Side-chain replacements in a minibinder against UreE

The target was the urease accessory protein UreE from Rhodospirillales, possibly a single domain of it: MTRAVALHPAGTWPRSTEAGTVTLAAADRHRRRVMLTGDDGAPFLLDLPRAQQMKDGDGLELDIGGFIRVVAAPEEVIDISCRTEAELARISWHIGNRHVPVQILPNRVLRVGMDHVLMTLLDGQGVQAWRRRAPFQPEPGAYDPHGLIDAPAPVVRRA

The starting design was a helical minibinder of 65 residues: MAKLKFYRKMLGGLNPEETAAEVKERYARGLERYPNLSEEQREISKFLYERFLERLERREREAAQ

This is the structural model for those sequences.
């Protein structure tokens, strides 16, 4: 069984050694050990030393040499446009309270996976939100159920 | 022919069941068999070899403990 044993960030691995691709939605891109099927139909074992977030263009190093390129699958998302920093903070807090993975984009935009109930609630709050198909790459805290990424604790300061 | 196939041939098959000592010797022989590698080919060959060797050496240290 071919094994993928290391993850290399996009741009850091030789593309001429690409053996294939694997296309994965965000929910499937934070794993340590799982059977995957390459885009050519060939199975391989993901067997990383720790759970890591796999990003678009990353290379999975094979135990037999060569790389499988990770492709972030386009998926149904909601992009939420916030008018002010205060609105961005408030909406982010509500999203976090629901344990919903979120991606923070430039210009006060939040991206979440498509959820019809959430879309309805956002419409009711008067924030601008759009459905689209796009790659989704949630912020690292959303993947911490495996305990491998020790993100710095928020610094709580009194004003 | 795919560039990956060349590197696997030059490096002697990159067999994860081999010892680190066997891989070191095979890489040295591969460099002798292919003396006219381009700069890119040398960099990629060295990169693949060093990654593979590091994993084998780690596995062997862990097995000895």
């Amino acid at each position: 069984m071919t094994r993928a044993v290391a993850l290399h960030p996009a741009g850091t691995w030789p593309r001429s050694t690409e053996a294939g691709t694997v296309t994965l939605a965000a929910a499937d891109r934070h794993r340590r050990r799982v059977m995957l099927t390459g885009d050519d139909g060939a199975p391989f074992l993901l067997d990383l030393p720790r759970a890591q977030q796999m990003k678009d263009g990353d290379g999975l190093e094979l135990d037999i040499g060569g790389f499988i390129r990770v492709v972030a699958a386009p998926e149904e998302v909601i992009d939420i446009s916030c008018r002010t920093e205060a609105e961005l903070a408030r909406i982010s807090w509500h999203i976090g309270n629901r344990h919903v993975p979120v991606q923070i984009l430039p210009n006060r935009v939040l991206r979440v996976g498509m959820d019809h109930v959430l879309m309805t609630l956002l419409d009711g709050q008067g924030v601008q939100a759009w459905r689209r198909r796009a790659p989704f790459q949630p912020e690292p805290g959303a993947y911490d159920p495996h305990g491998l990424i020790d993100a710095p604790a928020p610094v709580v300061r009194r004003a | 022919m795919a560039k990956l196939k060349f590197y696997r041939k030059m490096l002697g098959g990159l067999n994860p069941e081999e010892t680190a000592a066997e891989v070191k010797e095979r890489y040295a022989r591969g460099l002798e068999r292919y003396p006219n590698l381009s700069e890119e080919q040398r960099e990629i060959s060295k990169f693949l070899y060093e990654r593979f060797l590091e994993r084998l050496e780690r596995r062997e240290r862990e097995a000895a403990q």

The site lay on the target's strands around V5, H8, E61 and F67, and on its loop residues T12 to A19, D63 and I64. The binder faced it with its first and third helices and a loop. All structures and binding outcomes here were computed, and none was measured.

With A2S, the binder likely ranked below the running best, then the starting design. A2, in the first helix, had no steady target contact, and the serine variant could not be placed reliably. The contacts did not explain the loss.

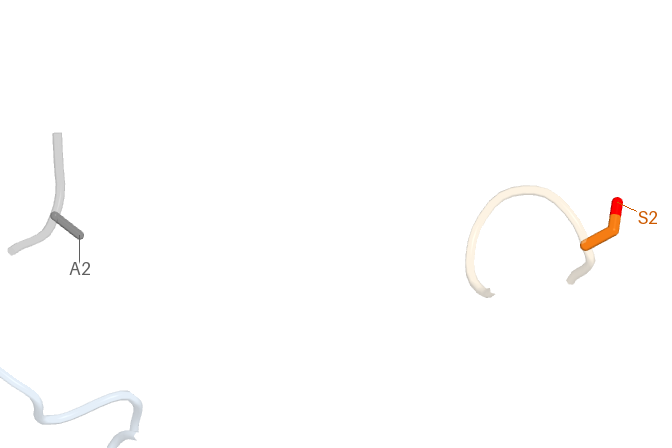
A2S laid onto the earlier pose, with the old side chain gray and the new one orange; target residues, blue in these close-ups, are too distant to appear. Only one of the repeated predictions is pictured each time, with dashes for its possible hydrogen bonds; the discussion ignores those that don't recur across predictions.

When I44V and R51K were made together, predicted recognition of the target deteriorated. In the third helix, I44 had rested on target P14, while R51 lay against target H8 and formed a salt bridge with E61. No dependable pose emerged. Lysine keeps the charge but lacks arginine's reach and broad hydrogen-bonding head, though either replacement could have been responsible.

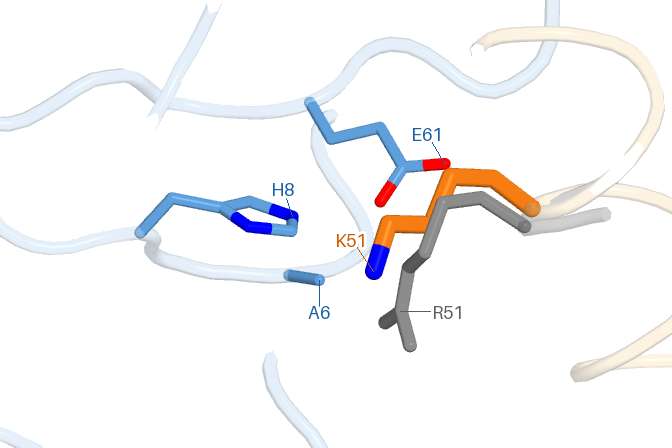
R51K with target A6, H8 and E61.

With R8H and R55L in place, modelled binding was weaker than for the running best. R8, in the first helix, had touched target I64 and hydrogen bonded to the G65 backbone. R55, in the third, had met target V5 and paired with E61. The new pose was uncertain. Histidine is shorter and leucine cannot form a salt bridge, so both were plausible causes.

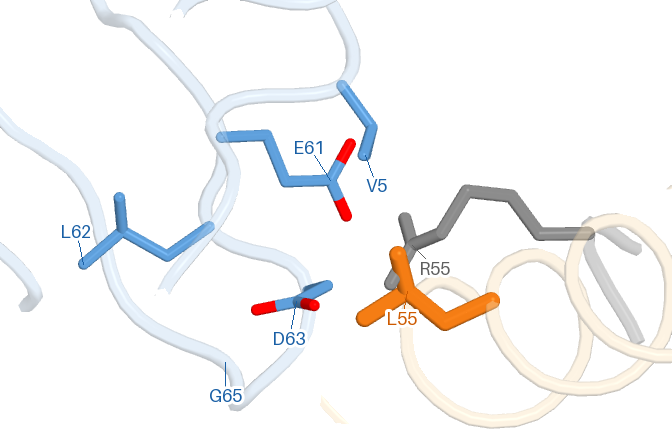
R55L with target V5, E61, L62, D63 and G65.

With K3E and F47V, the binder likely ranked alongside the running best and was not kept. Position 3 went from resting on target S16 to grazing E18. F47, in the third helix, had covered target P14 and F67, whereas valine met P14 and T17. The pose shifted, adding contacts with target D63, G65 and I68, which may have offset the losses.

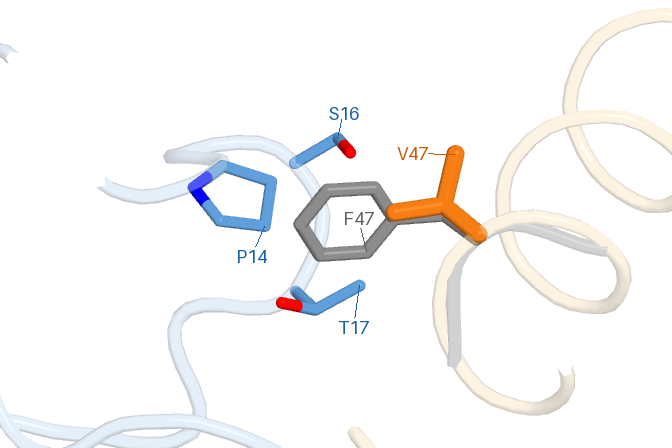
F47V with target P14, S16 and T17, the old binder laid onto the new pose.

When K46R was made, recognition was predicted to deteriorate. K46, in the third helix, had no consistent contact with the target, yet this conservative swap left the pose unresolved for no evident reason.

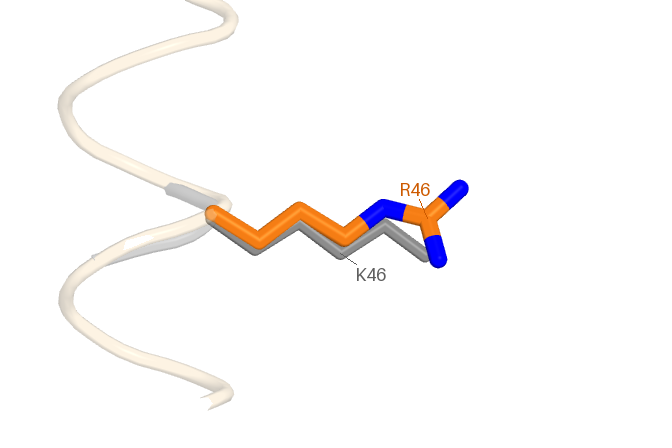
K46R laid onto the earlier pose, with no target residue near enough to draw.

With L14I and P16N in place, computed binding was weaker than for the running best. In the binder's loop, L14 had leaned on target I64 and P16 had brushed D63 and I64. The variant had no reliable pose. Branching closer to the backbone or losing proline's rigidity could have disturbed the loop.

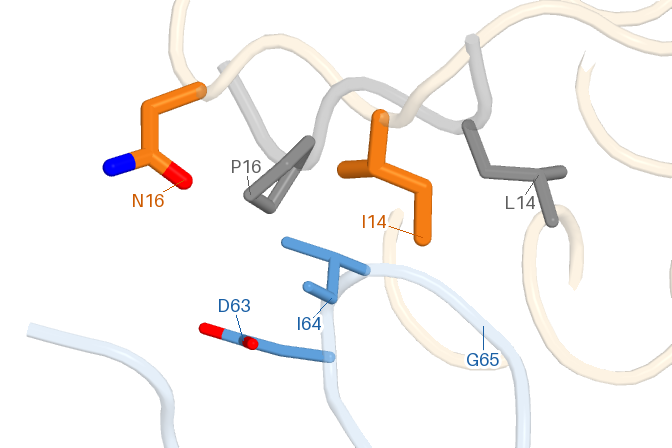
L14I and P16N laid onto the earlier pose, with target D63, I64 and G65.

With N15R, the binder likely ranked below the running best. This loop asparagine made no steady target contact, and the arginine variant could not be positioned with confidence. An effect on loop shape was possible, but the contacts offered no explanation.

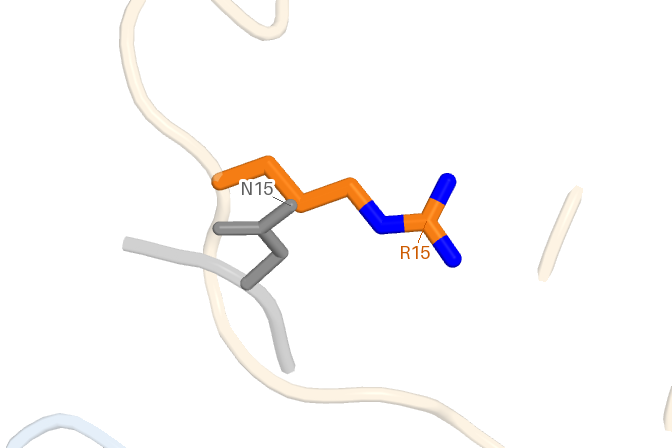
N15R, with no target residue near enough to draw.

When L14A was made, predicted recognition deteriorated, and no trustworthy pose was found. Alanine probably could not reproduce leucine's hydrophobic contact with target I64. Together with the earlier isoleucine variant, this suggested that the starting design depended on leucine's size and shape there.

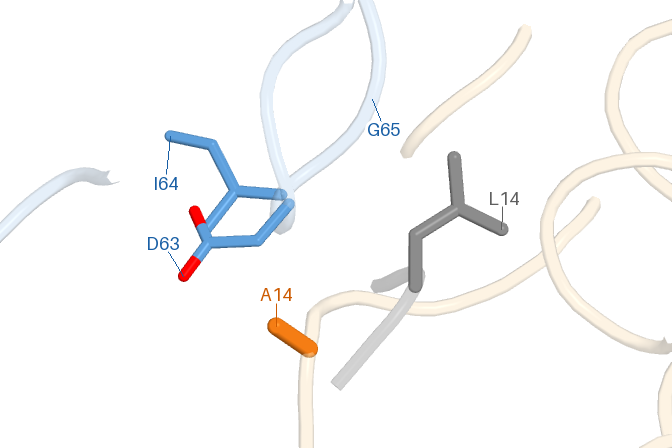
L14A laid onto the earlier pose, with target D63, I64 and G65.

With I44G and K46R in place, modelled binding was stronger, and this design became the running best. Where isoleucine had pressed on target P14, glycine only skimmed P14, S16 and T17. Binder Y7 gained a hydrogen bond to target S16 and E40 settled against the same serine, while R8 stopped resting on I64. R46 still had no steady contact. Since K46R alone had fared worse, the gain pointed to glycine, perhaps because removing the side chain let the target loop approach more closely.

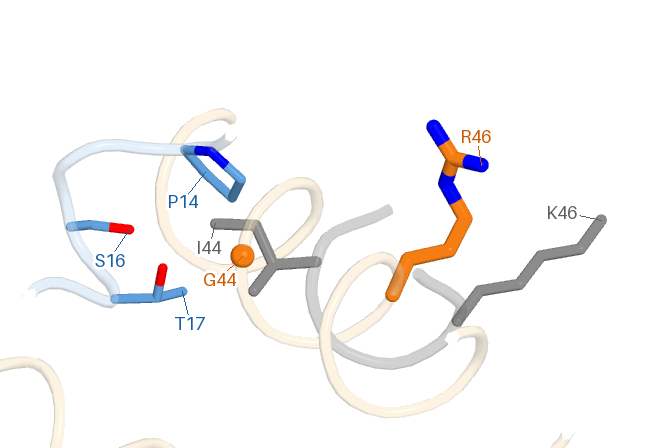
I44G and K46R with target P14, S16 and T17.

With F47Y, the binder likely ranked below the running best. F47 had by then nestled among target H8, W13, P14 and F67, and the tyrosine variant had no dependable pose. The added hydroxyl may have been crowded or poorly satisfied in that largely nonpolar patch. Even valine, with K3E on the earlier background, had been tolerated.

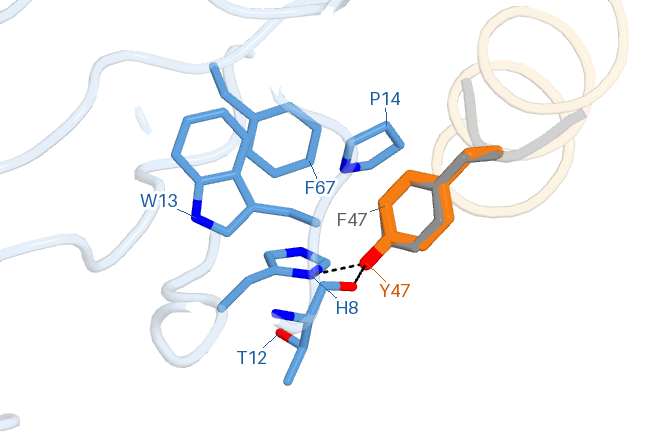
F47Y with target H8, T12, W13, P14 and F67.

When E18L was made in the binder's loop, predicted recognition improved greatly, and the replacement was carried forward. Neither side chain touched the target steadily. Binder P16 gained contact with target D63 and F47 lost contact with target H8, which hardly accounted for so large a gain. Leucine may have steadied the binder, or removing a negative charge may have eased the approach to target E61 and D63.

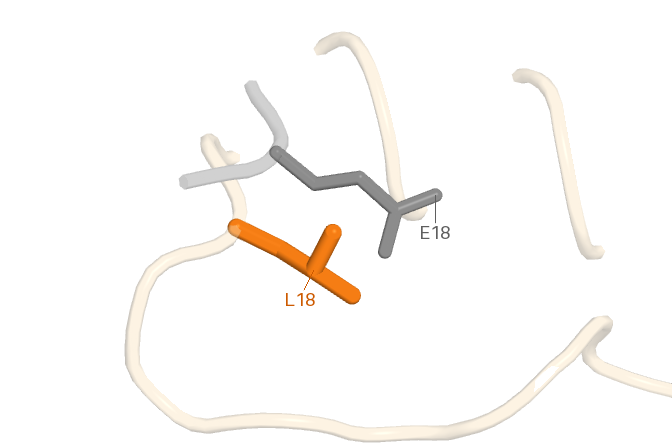
E18L, with no target residue near enough to draw.

With L4M in place, computed binding was stronger than for the running best, so methionine stayed. In the running best, this first-helix leucine had reached target A19 and G66. Methionine kept both and added T17, plausibly because its longer, flexible chain fitted the shallow surface better. Binder E43 also met target P14, although L14 left target I64 and L48 left target G65.

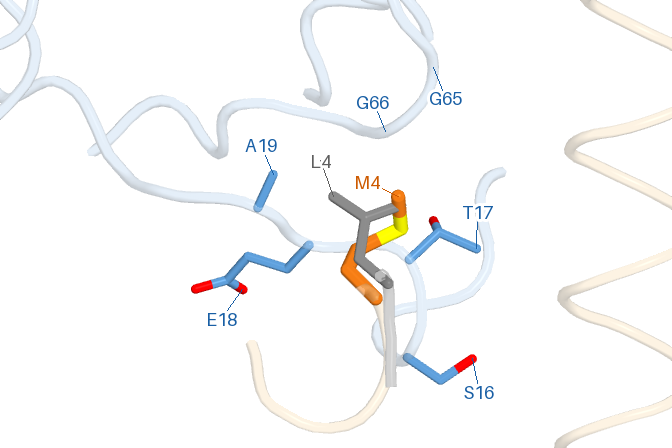
L4M with target S16 to A19, G65 and G66.

With R8Y, the binder likely ranked below the running best. Arginine had hydrogen bonded to the backbone of target I64 and G65, while tyrosine held only G65. A hydroxyl probably could not stand in for arginine's spread of donors, despite a new contact between binder M1 and target A19.

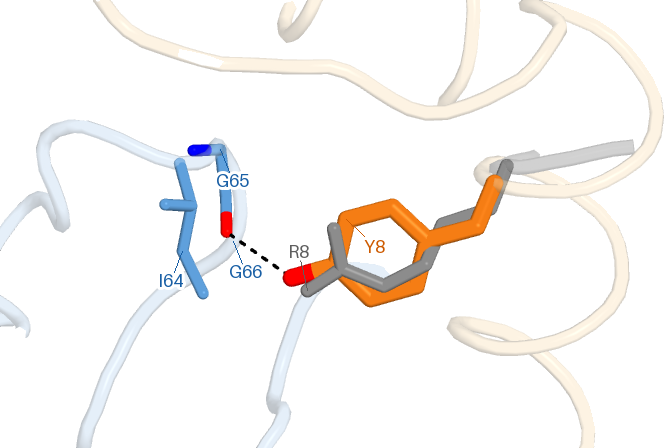
R8Y with target I64, G65 and G66.

When R51M was made, recognition was expected to deteriorate. Methionine lay against target E61 and F67 but gave up the salt bridge to E61 and the contact with H8. Binder E43 also left target P14, and R55 no longer rested against E61. Nonpolar packing seemed a poor substitute for the charge pair, and the earlier lysine variant hinted that charge alone might not suffice either.

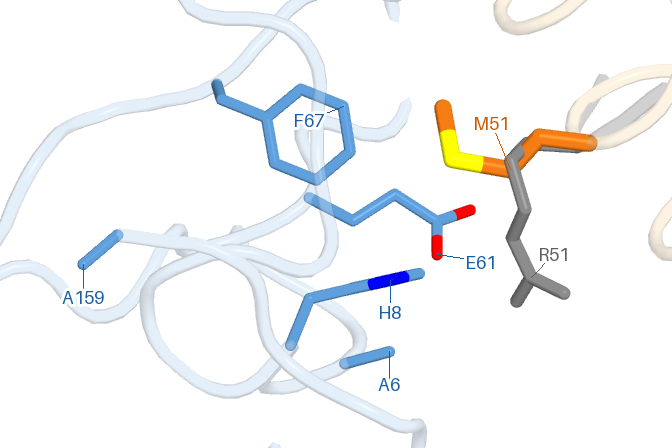
R51M with target A6, H8, E61, F67 and A159.

With A2E in place, modelled binding was about the same as for the running best, which was retained. Neither residue engaged the target steadily, and binder M1 picked up target A19 without a clear benefit. The contacts did not show why glutamate was tolerated here when serine, on the starting design, was not.

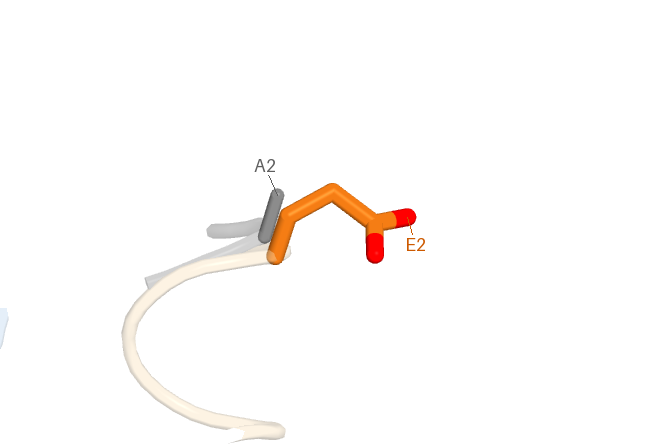
A2E, with no target residue near enough to draw.

With R55I, the binder likely ranked far below the running best. R55 had lain against target V5 and E61, formed a salt bridge with E61, and hydrogen bonded to the backbone of L62 and D63. The variant had no reliable pose. Like the leucine tried earlier, isoleucine can make none of those polar interactions, which probably explained the drop.

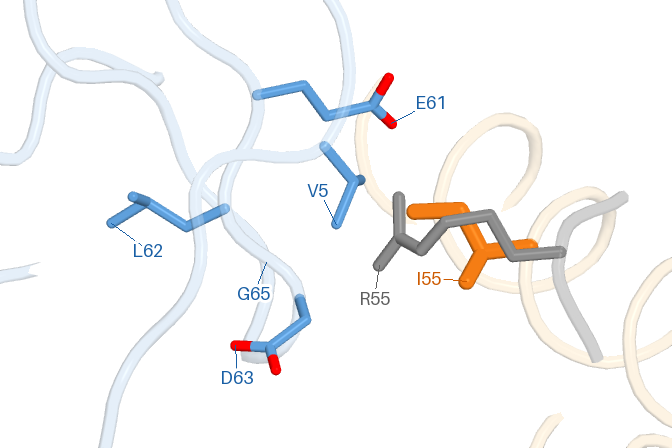
R55I with target V5, E61, L62, D63 and G65.

When F47K and F52L were made together, predicted recognition deteriorated sharply, and the pose became uncertain. F47 had occupied the patch around target P14 and F67, while F52, also in the third helix, had covered target D63, I64 and G65. Lysine brought charge to a largely nonpolar spot and leucine offered less flat surface, but their effects could not be separated.

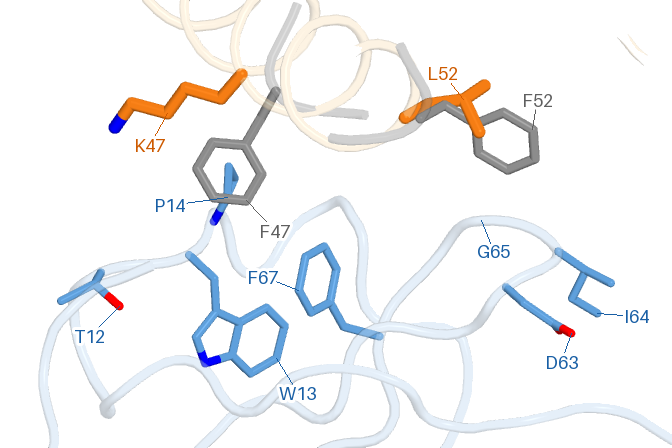
F47K and F52L laid onto the earlier pose, with target W13, P14, D63, I64, G65 and F67.

With K3H and P16H in place, computed binding was far weaker than for the running best. H3 kept lysine's contact with target S16. H16 went beyond proline's light touch, settling on target D63 and I64 and hydrogen bonding to D63. Binder L14, L48 and R55 gained contacts nearby, but E43 lost target P14, L48 lost target T17 and F52 lost target G65. The new interactions may have come at the expense of the wider fit, though neither replacement was tested alone.

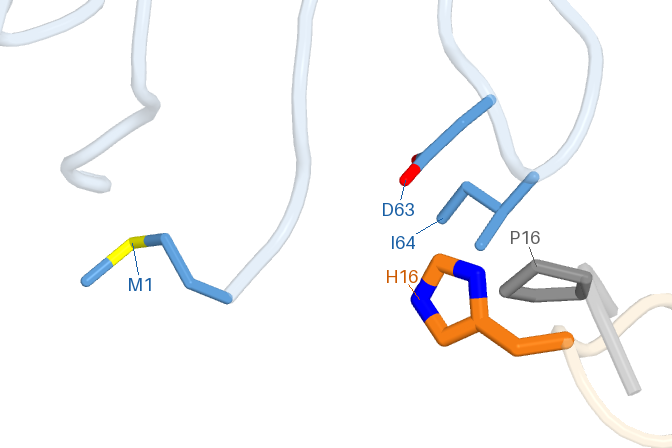
P16H with target M1, D63 and I64.

With M4L and L48I, the binder likely ranked far below the running best. Leucine at position 4 kept target A19 but lost T17 and G66. In the third helix, isoleucine at 48 kept target T17 but lost F67. The reversal fitted methionine's earlier advantage, and isoleucine's branching may have added to the damage.

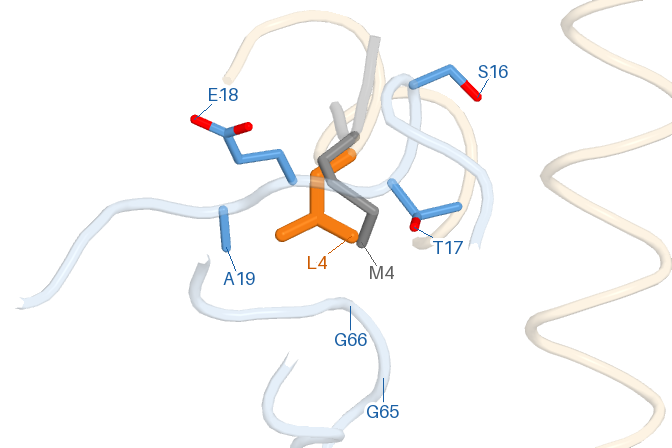
M4L with target S16 to A19, G65 and G66.

The best design overall carried L4M, E18L, I44G and K46R. It had a confidently modelled interface and was predicted to bind far better than the start: MAKMKFYRKMLGGLNPELTAAEVKERYARGLERYPNLSEEQREGSRFLYERFLERLERREREAAQ

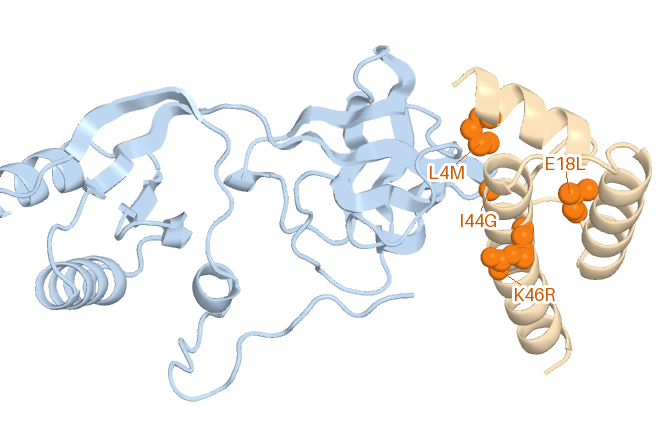
The final complex, target pale blue and binder pale orange, with side chains that differ from the start as orange spheres.

For this target, the predictions favored arginines at binder positions 51 and 55 to pair with target E61, with R55 also bonding to the backbone of L62 and D63, and an arginine at 8 for the backbone of I64 and G65. They favored flexible methionine at 4 over target T17, A19 and G66, and leucine at binder loop position 18, apparently acting indirectly. Glycine at 44 seemed to leave room for the target's P14 to T17 loop, letting binder Y7 bond to S16. The best design also kept nonpolar F47, L48 and F52 against target P14, F67 and I64, although the evidence for 48 and 52 came only from paired replacements. The predictions argued against uncharged substitutes for the interface arginines, tyrosine and probably lysine at 47, and disturbing binder loop positions 14 to 16.